The binder covered a stretch of the DNA polymerase III delta subunit from Bacteroidota where short helices, a strand and loops bring hydrophobic side chains together with charged ones. All structures here were computed, and each change in binding is a model's judgment of the interface, with nothing measured.

Target: MDEVKQLVTDIKQKKLKPIYFLMGEEPYYIDKISNFIEDTVLSEEERGFNQMVLYGRDITIDDIVSNAKRYPMMAEYQVVIVKEAQDLSRTIEKLAVYADHPQPTTILVVNYKYKKIDKRKALYKALKNNGVVYESKKLYENK

Starting binder (76 residues): DFIRELFEEFFGDIEDEERRRKVEREFLRLFRALRRYMLARGASEEEIREVLRARARRFKQKYRYQVLEERRRAAQ

The binder's second helix laid L30, F31, L34 and Y37 across the target's G48, F49, M73 and M74. Its third helix ran from target F49 toward Y55, R57 and D58. Each mutant was compared with the baseline, the best design up to that point.

L30M+F31I made predicted binding much weaker. Binder L30 had rested on target G48 and F49, and F31 on F49, but the mutant could not be placed reliably. A flexible methionine and a smaller, branched isoleucine may cover that aromatic ring poorly, though either could have been responsible.

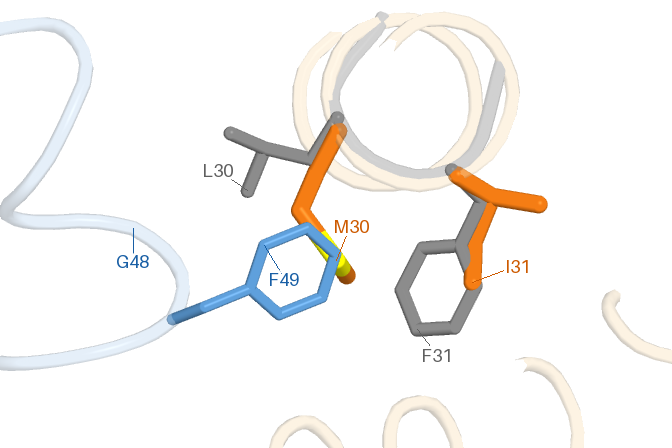
L30M+F31I overlaid on the earlier pose by target G48 and F49, with old side chains gray, new ones orange and target residues blue. Each close-up shows one of several predicted models, with close polar atoms joined by dashes; a bond that most other predictions lack is treated as absent in the text.

Y37L was less likely to bind, by the model. The tyrosine had lain against target M74, and with leucine the docking became uncertain. Methionine packs well on aromatic rings, and leucine probably lacked the reach or the flat face.

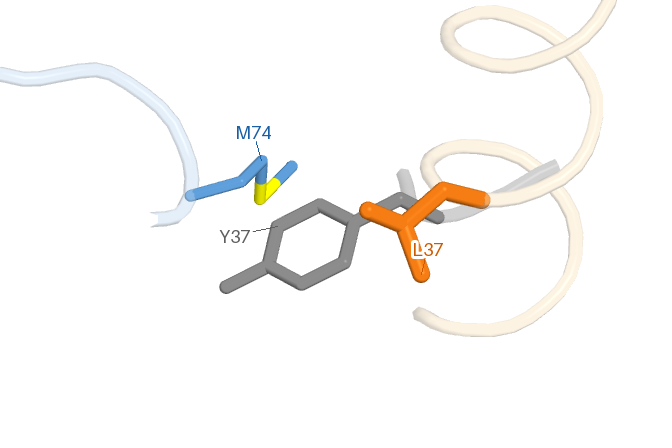
Y37L beside target M74.

With F31M+R58A, predicted binding was far weaker and no dependable pose emerged. Besides removing the ring that touched target F49, this cut away binder R58, which had packed on target R70 despite their like charges and hydrogen-bonded to Q78. The two effects could not be separated.

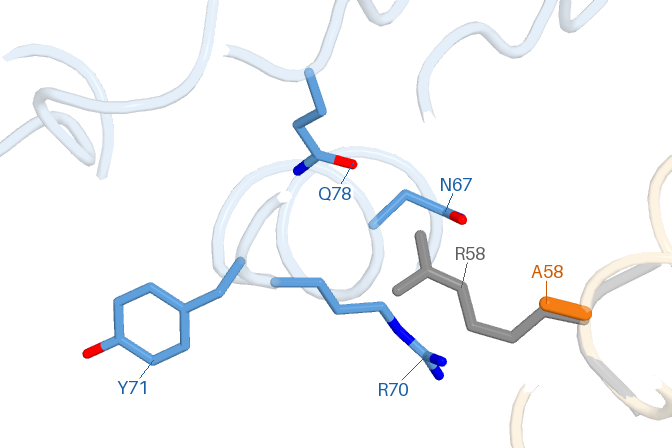
R58A overlaid on the earlier pose near target N67, R70, Y71 and Q78.

K62D left the binder much less likely to bind, by the model. The lysine had hydrogen-bonded to the backbone of target R47 and Q51. Aspartate is short, negative and unable to donate to backbone carbonyls, which plausibly explains why the model found no settled arrangement.

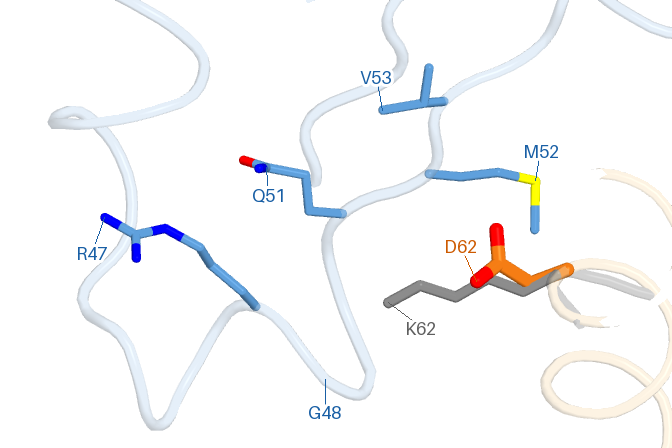
K62D overlaid on the earlier pose near target R47, G48 and Q51.

F31H+L68D also gave much weaker predicted binding, with an unreliable pose. Histidine kept a ring in the position facing target F49, but a more polar one. Binder L68 had only grazed target D58, yet an aspartate there could bring two negative charges together. Either change might have hurt.

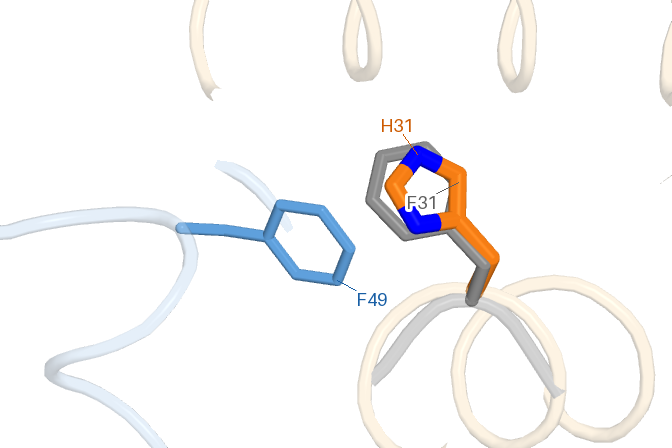
F31H overlaid on the earlier pose next to target F49.

For R58K, predicted binding was far weaker, and the model no longer placed the binder with confidence. Charge was conserved, so the loss points to the guanidinium group. It can stack against another arginine, such as target R70, and offers more hydrogen-bonding options toward Q78 than lysine does.

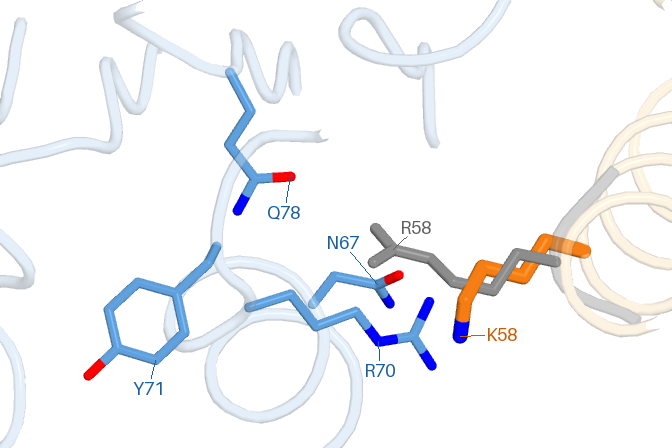
R58K near target N67, R70, Y71 and Q78.

K62M made the design much less likely to bind, by the model. Methionine roughly matches lysine in length but cannot donate hydrogen bonds to the backbone of target R47 and Q51. No trustworthy pose remained, suggesting that the chain was insufficient without its charged tip.

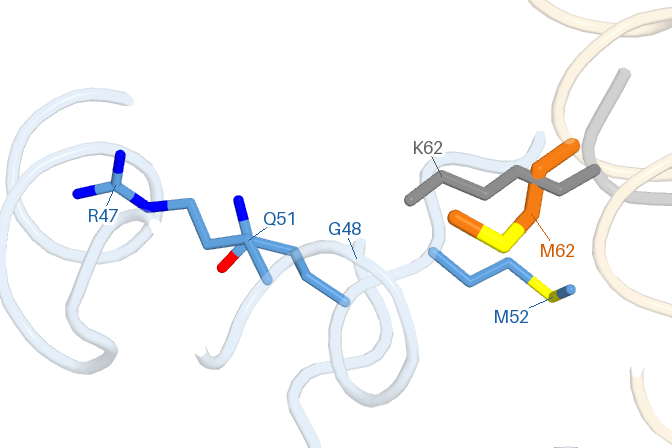
K62M near target R47, G48, Q51 and M52.

R55W made predicted binding much stronger and became the baseline. The arginine had packed on target F49 and M73 and hydrogen-bonded to the backbone of F49 and Y71. Tryptophan gave up those bonds, kept the packing and added target P72, so a broad ring seems to suit this hydrophobic patch.

Farther along the helix, binder Q61 gained a hydrogen bond to target R70. Binder Y65 left target D58 and picked up M52, while binder L68 settled onto that aspartate.

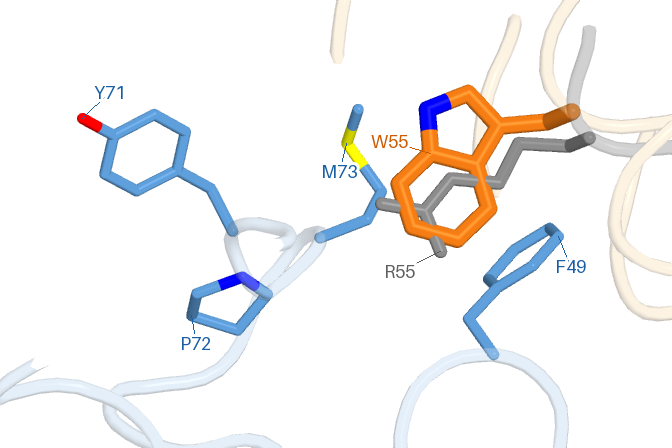
R55W among target F49, Y71, P72 and M73.

On this background, K62Q gave weaker predicted binding. The lysine's hydrogen bonds to the backbone of target R47, G48 and Q51 were exchanged for bonding to the backbone of V53. Binder F59 gained packing on target F49, but the shifts of binder Q61, Y65 and L68 that came with W55 were undone. A neutral donor apparently preserved a pose without replacing what the ammonium group did.

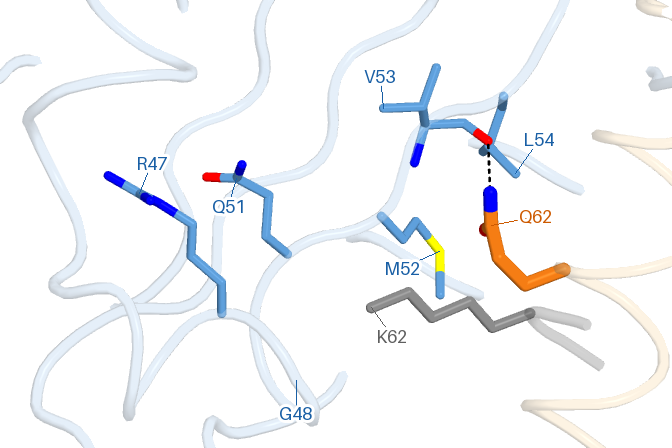
K62Q alongside target R47, G48, Q51 and V53.

V51T+F59E was far less likely to bind, by the model, and its placement was doubtful. Binder V51 and F59 had only brushed target M73 and G48, respectively, so lost contacts explain little. Adding polarity, especially a charge, beside the hydrophobic patch may have been costly.

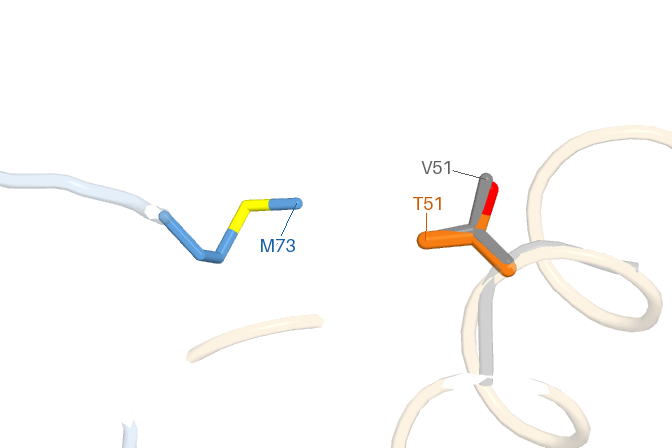
V51T overlaid on the earlier pose by target M73.

Predicted binding was weaker with W55Q. Glutamine still touched target F49 and M73 but lost P72. Binder R58 gained packing on target M52 and a hydrogen bond to N67, while binder Q61 let go of target R70 and Y65 replaced L68 on target D58. As with the original arginine, a narrow polar side chain seemed to fill the site less well than tryptophan.

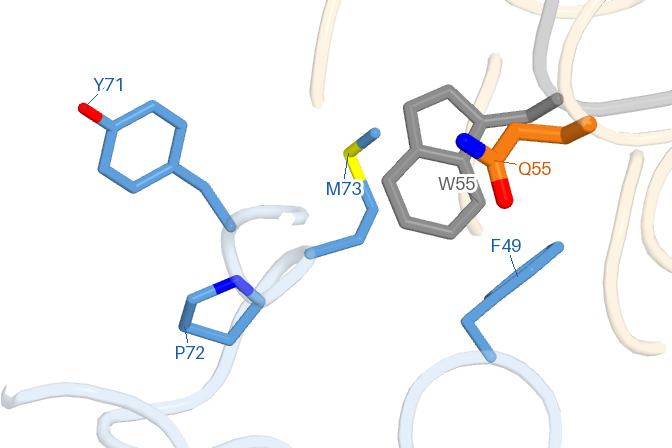
W55Q among target F49, Y71, P72 and M73.

L34Q+R72T led to much weaker predicted binding and no convincing complex. Binder L34 had sat against target F49, M73 and M74, an awkward place for a polar amide. Binder R72 had packed on target R57 and formed a salt bridge with D58, which threonine cannot make. Both ends of the interface changed, so neither can be singled out.

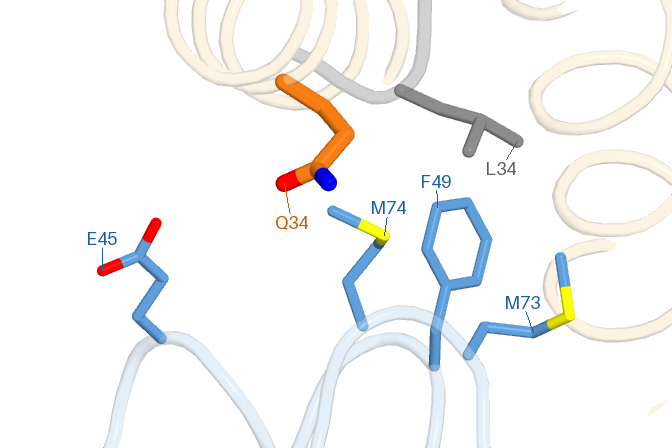
L34Q near target E45, F49, M73 and M74.

L30I+Y65F was much less likely to bind, by the model, which could not settle on a pose. Binder L30 had covered target G48 and F49, and binder Y65 had packed on target M52, L54 and I59. Those contacts do not explain so large a loss from such mild changes, though isoleucine's branching or the missing hydroxyl could matter.

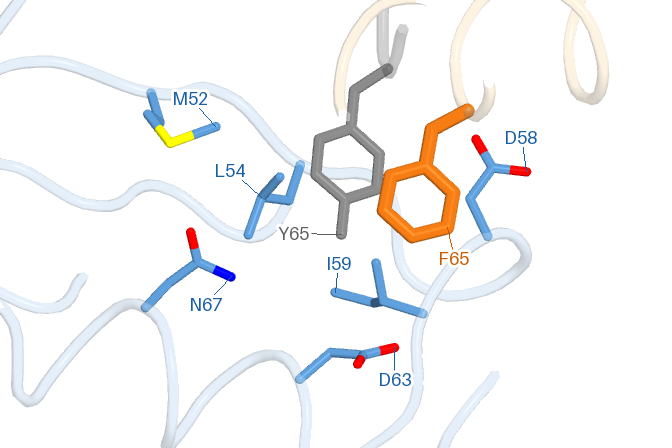
Y65F near target M52, L54, D58 and I59.

E26H+F31V produced far weaker predicted binding, again without a credible pose. Binder E26 had hardly met target G48, whereas F31 had packed on F49. The much smaller valine is the likelier cause, although position 31 was never changed alone.

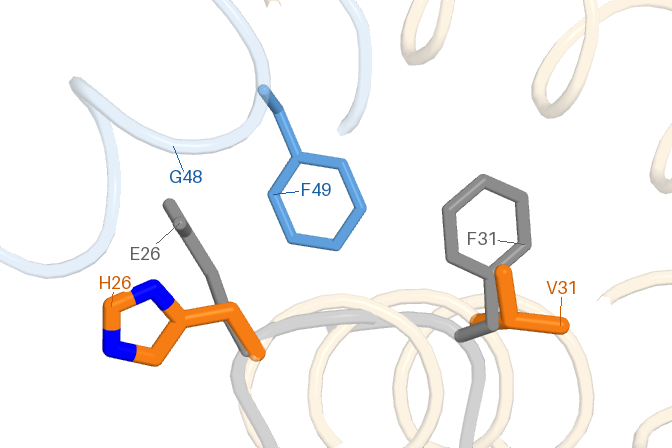
E26H+F31V by target G48 and F49.

L68R left predicted binding about the same and was not kept. Leucine had packed on target D58, while the arginine only skimmed it and formed no salt bridge. Binder Y65 regained contact with that aspartate, perhaps compensating.

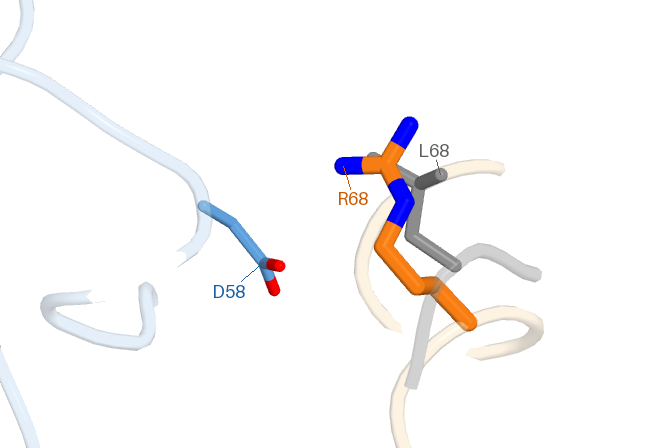
L68R beside target D58.

R25A+F59I was more likely to bind, by the model, and both mutations joined W55 in the baseline. Binder position 25 made no lasting target contact as either residue. At binder position 59, phenylalanine had just grazed target G48, whereas isoleucine packed on F49. Binder Y65 also returned to target D58. Better coverage of F49 is a plausible reason, but alanine might have helped by favoring the helix, and neither was tested alone.

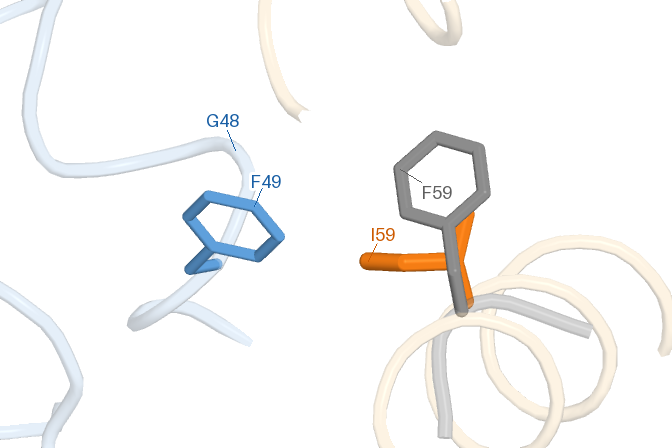
F59I next to target G48 and F49.

With L34M+E69P, predicted binding was much weaker and the pose uncertain. Methionine replaced the leucine nestled against target F49, M73 and M74. Proline removed the glutamate's packing on target Y55 and probably disturbed the third helix, so this says little about methionine itself.

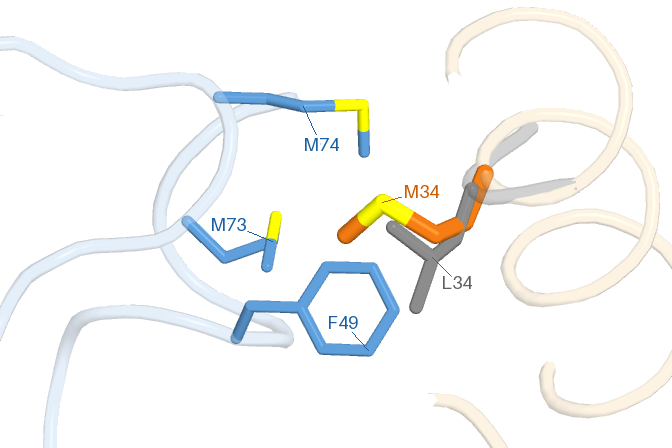
L34M overlaid on the earlier pose near target F49, M73 and M74.

L30M+E69I made the binder far less likely to bind, by the model, leaving no well-defined docking. Binder L30 had packed on target G48 and F49, and E69 on Y55. Both replacements are hydrophobic, so shape or the lost charge may have mattered, but their contributions remain entangled.

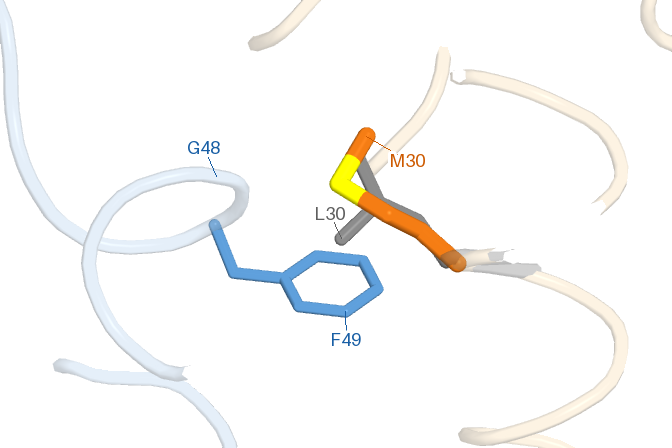
L30M by target G48 and F49.

Y65L+E69P gave much weaker predicted binding, and the binder could not be positioned dependably. Binder Y65 had spanned target L54, D58 and I59, a surface that leucine would likely cover less fully. Proline again threatened the helix where it passed target Y55, and either could account for the loss.

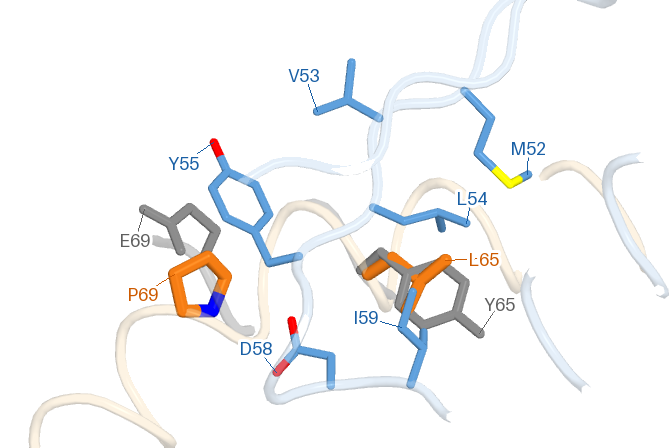
Y65L+E69P overlaid on the earlier pose near target L54, Y55, D58 and I59.

The best design overall was R25A+R55W+F59I, with a confidently modelled interface and much stronger predicted binding than the start.

Final binder: DFIRELFEEFFGDIEDEERRRKVEAEFLRLFRALRRYMLARGASEEEIREVLRAWARRIKQKYRYQVLEERRRAAQ

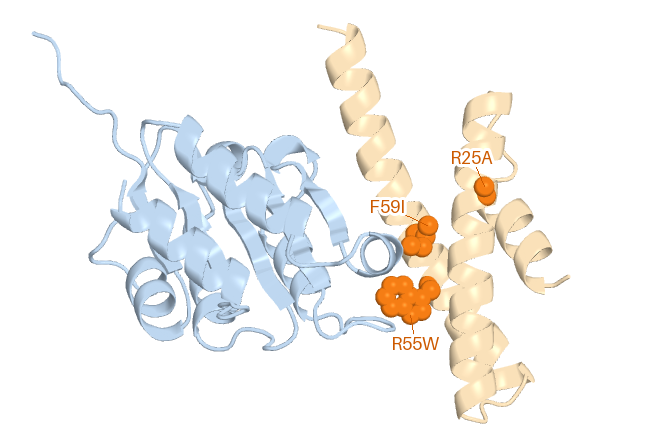
The final complex, with the target pale blue, the binder pale orange and the side chains changed from the start as orange spheres.

The predictions favor close hydrophobic coverage of target F49, M73 and M74. On the binder, that means tryptophan at 55, tyrosine at 37, and L30, F31, L34 and I59, though those last four were judged only in paired mutations. They also favor two specific basic residues on the binder: K62, donating to the backbone of target R47, G48 and Q51, and R58, lying against target R70.

At the far end, the favored design kept binder Y65 on target L54, D58 and I59, binder E69 and R73 at target Y55, and binder R72 in a salt bridge with target D58. Binder position 68 tolerated either leucine or arginine. The predictions argue against replacing K62 or R58, even with similar residues, and against shrinking the aromatics at 37 and 55. More tentatively, they disfavor new polar groups around the hydrophobic patch and proline in the third helix.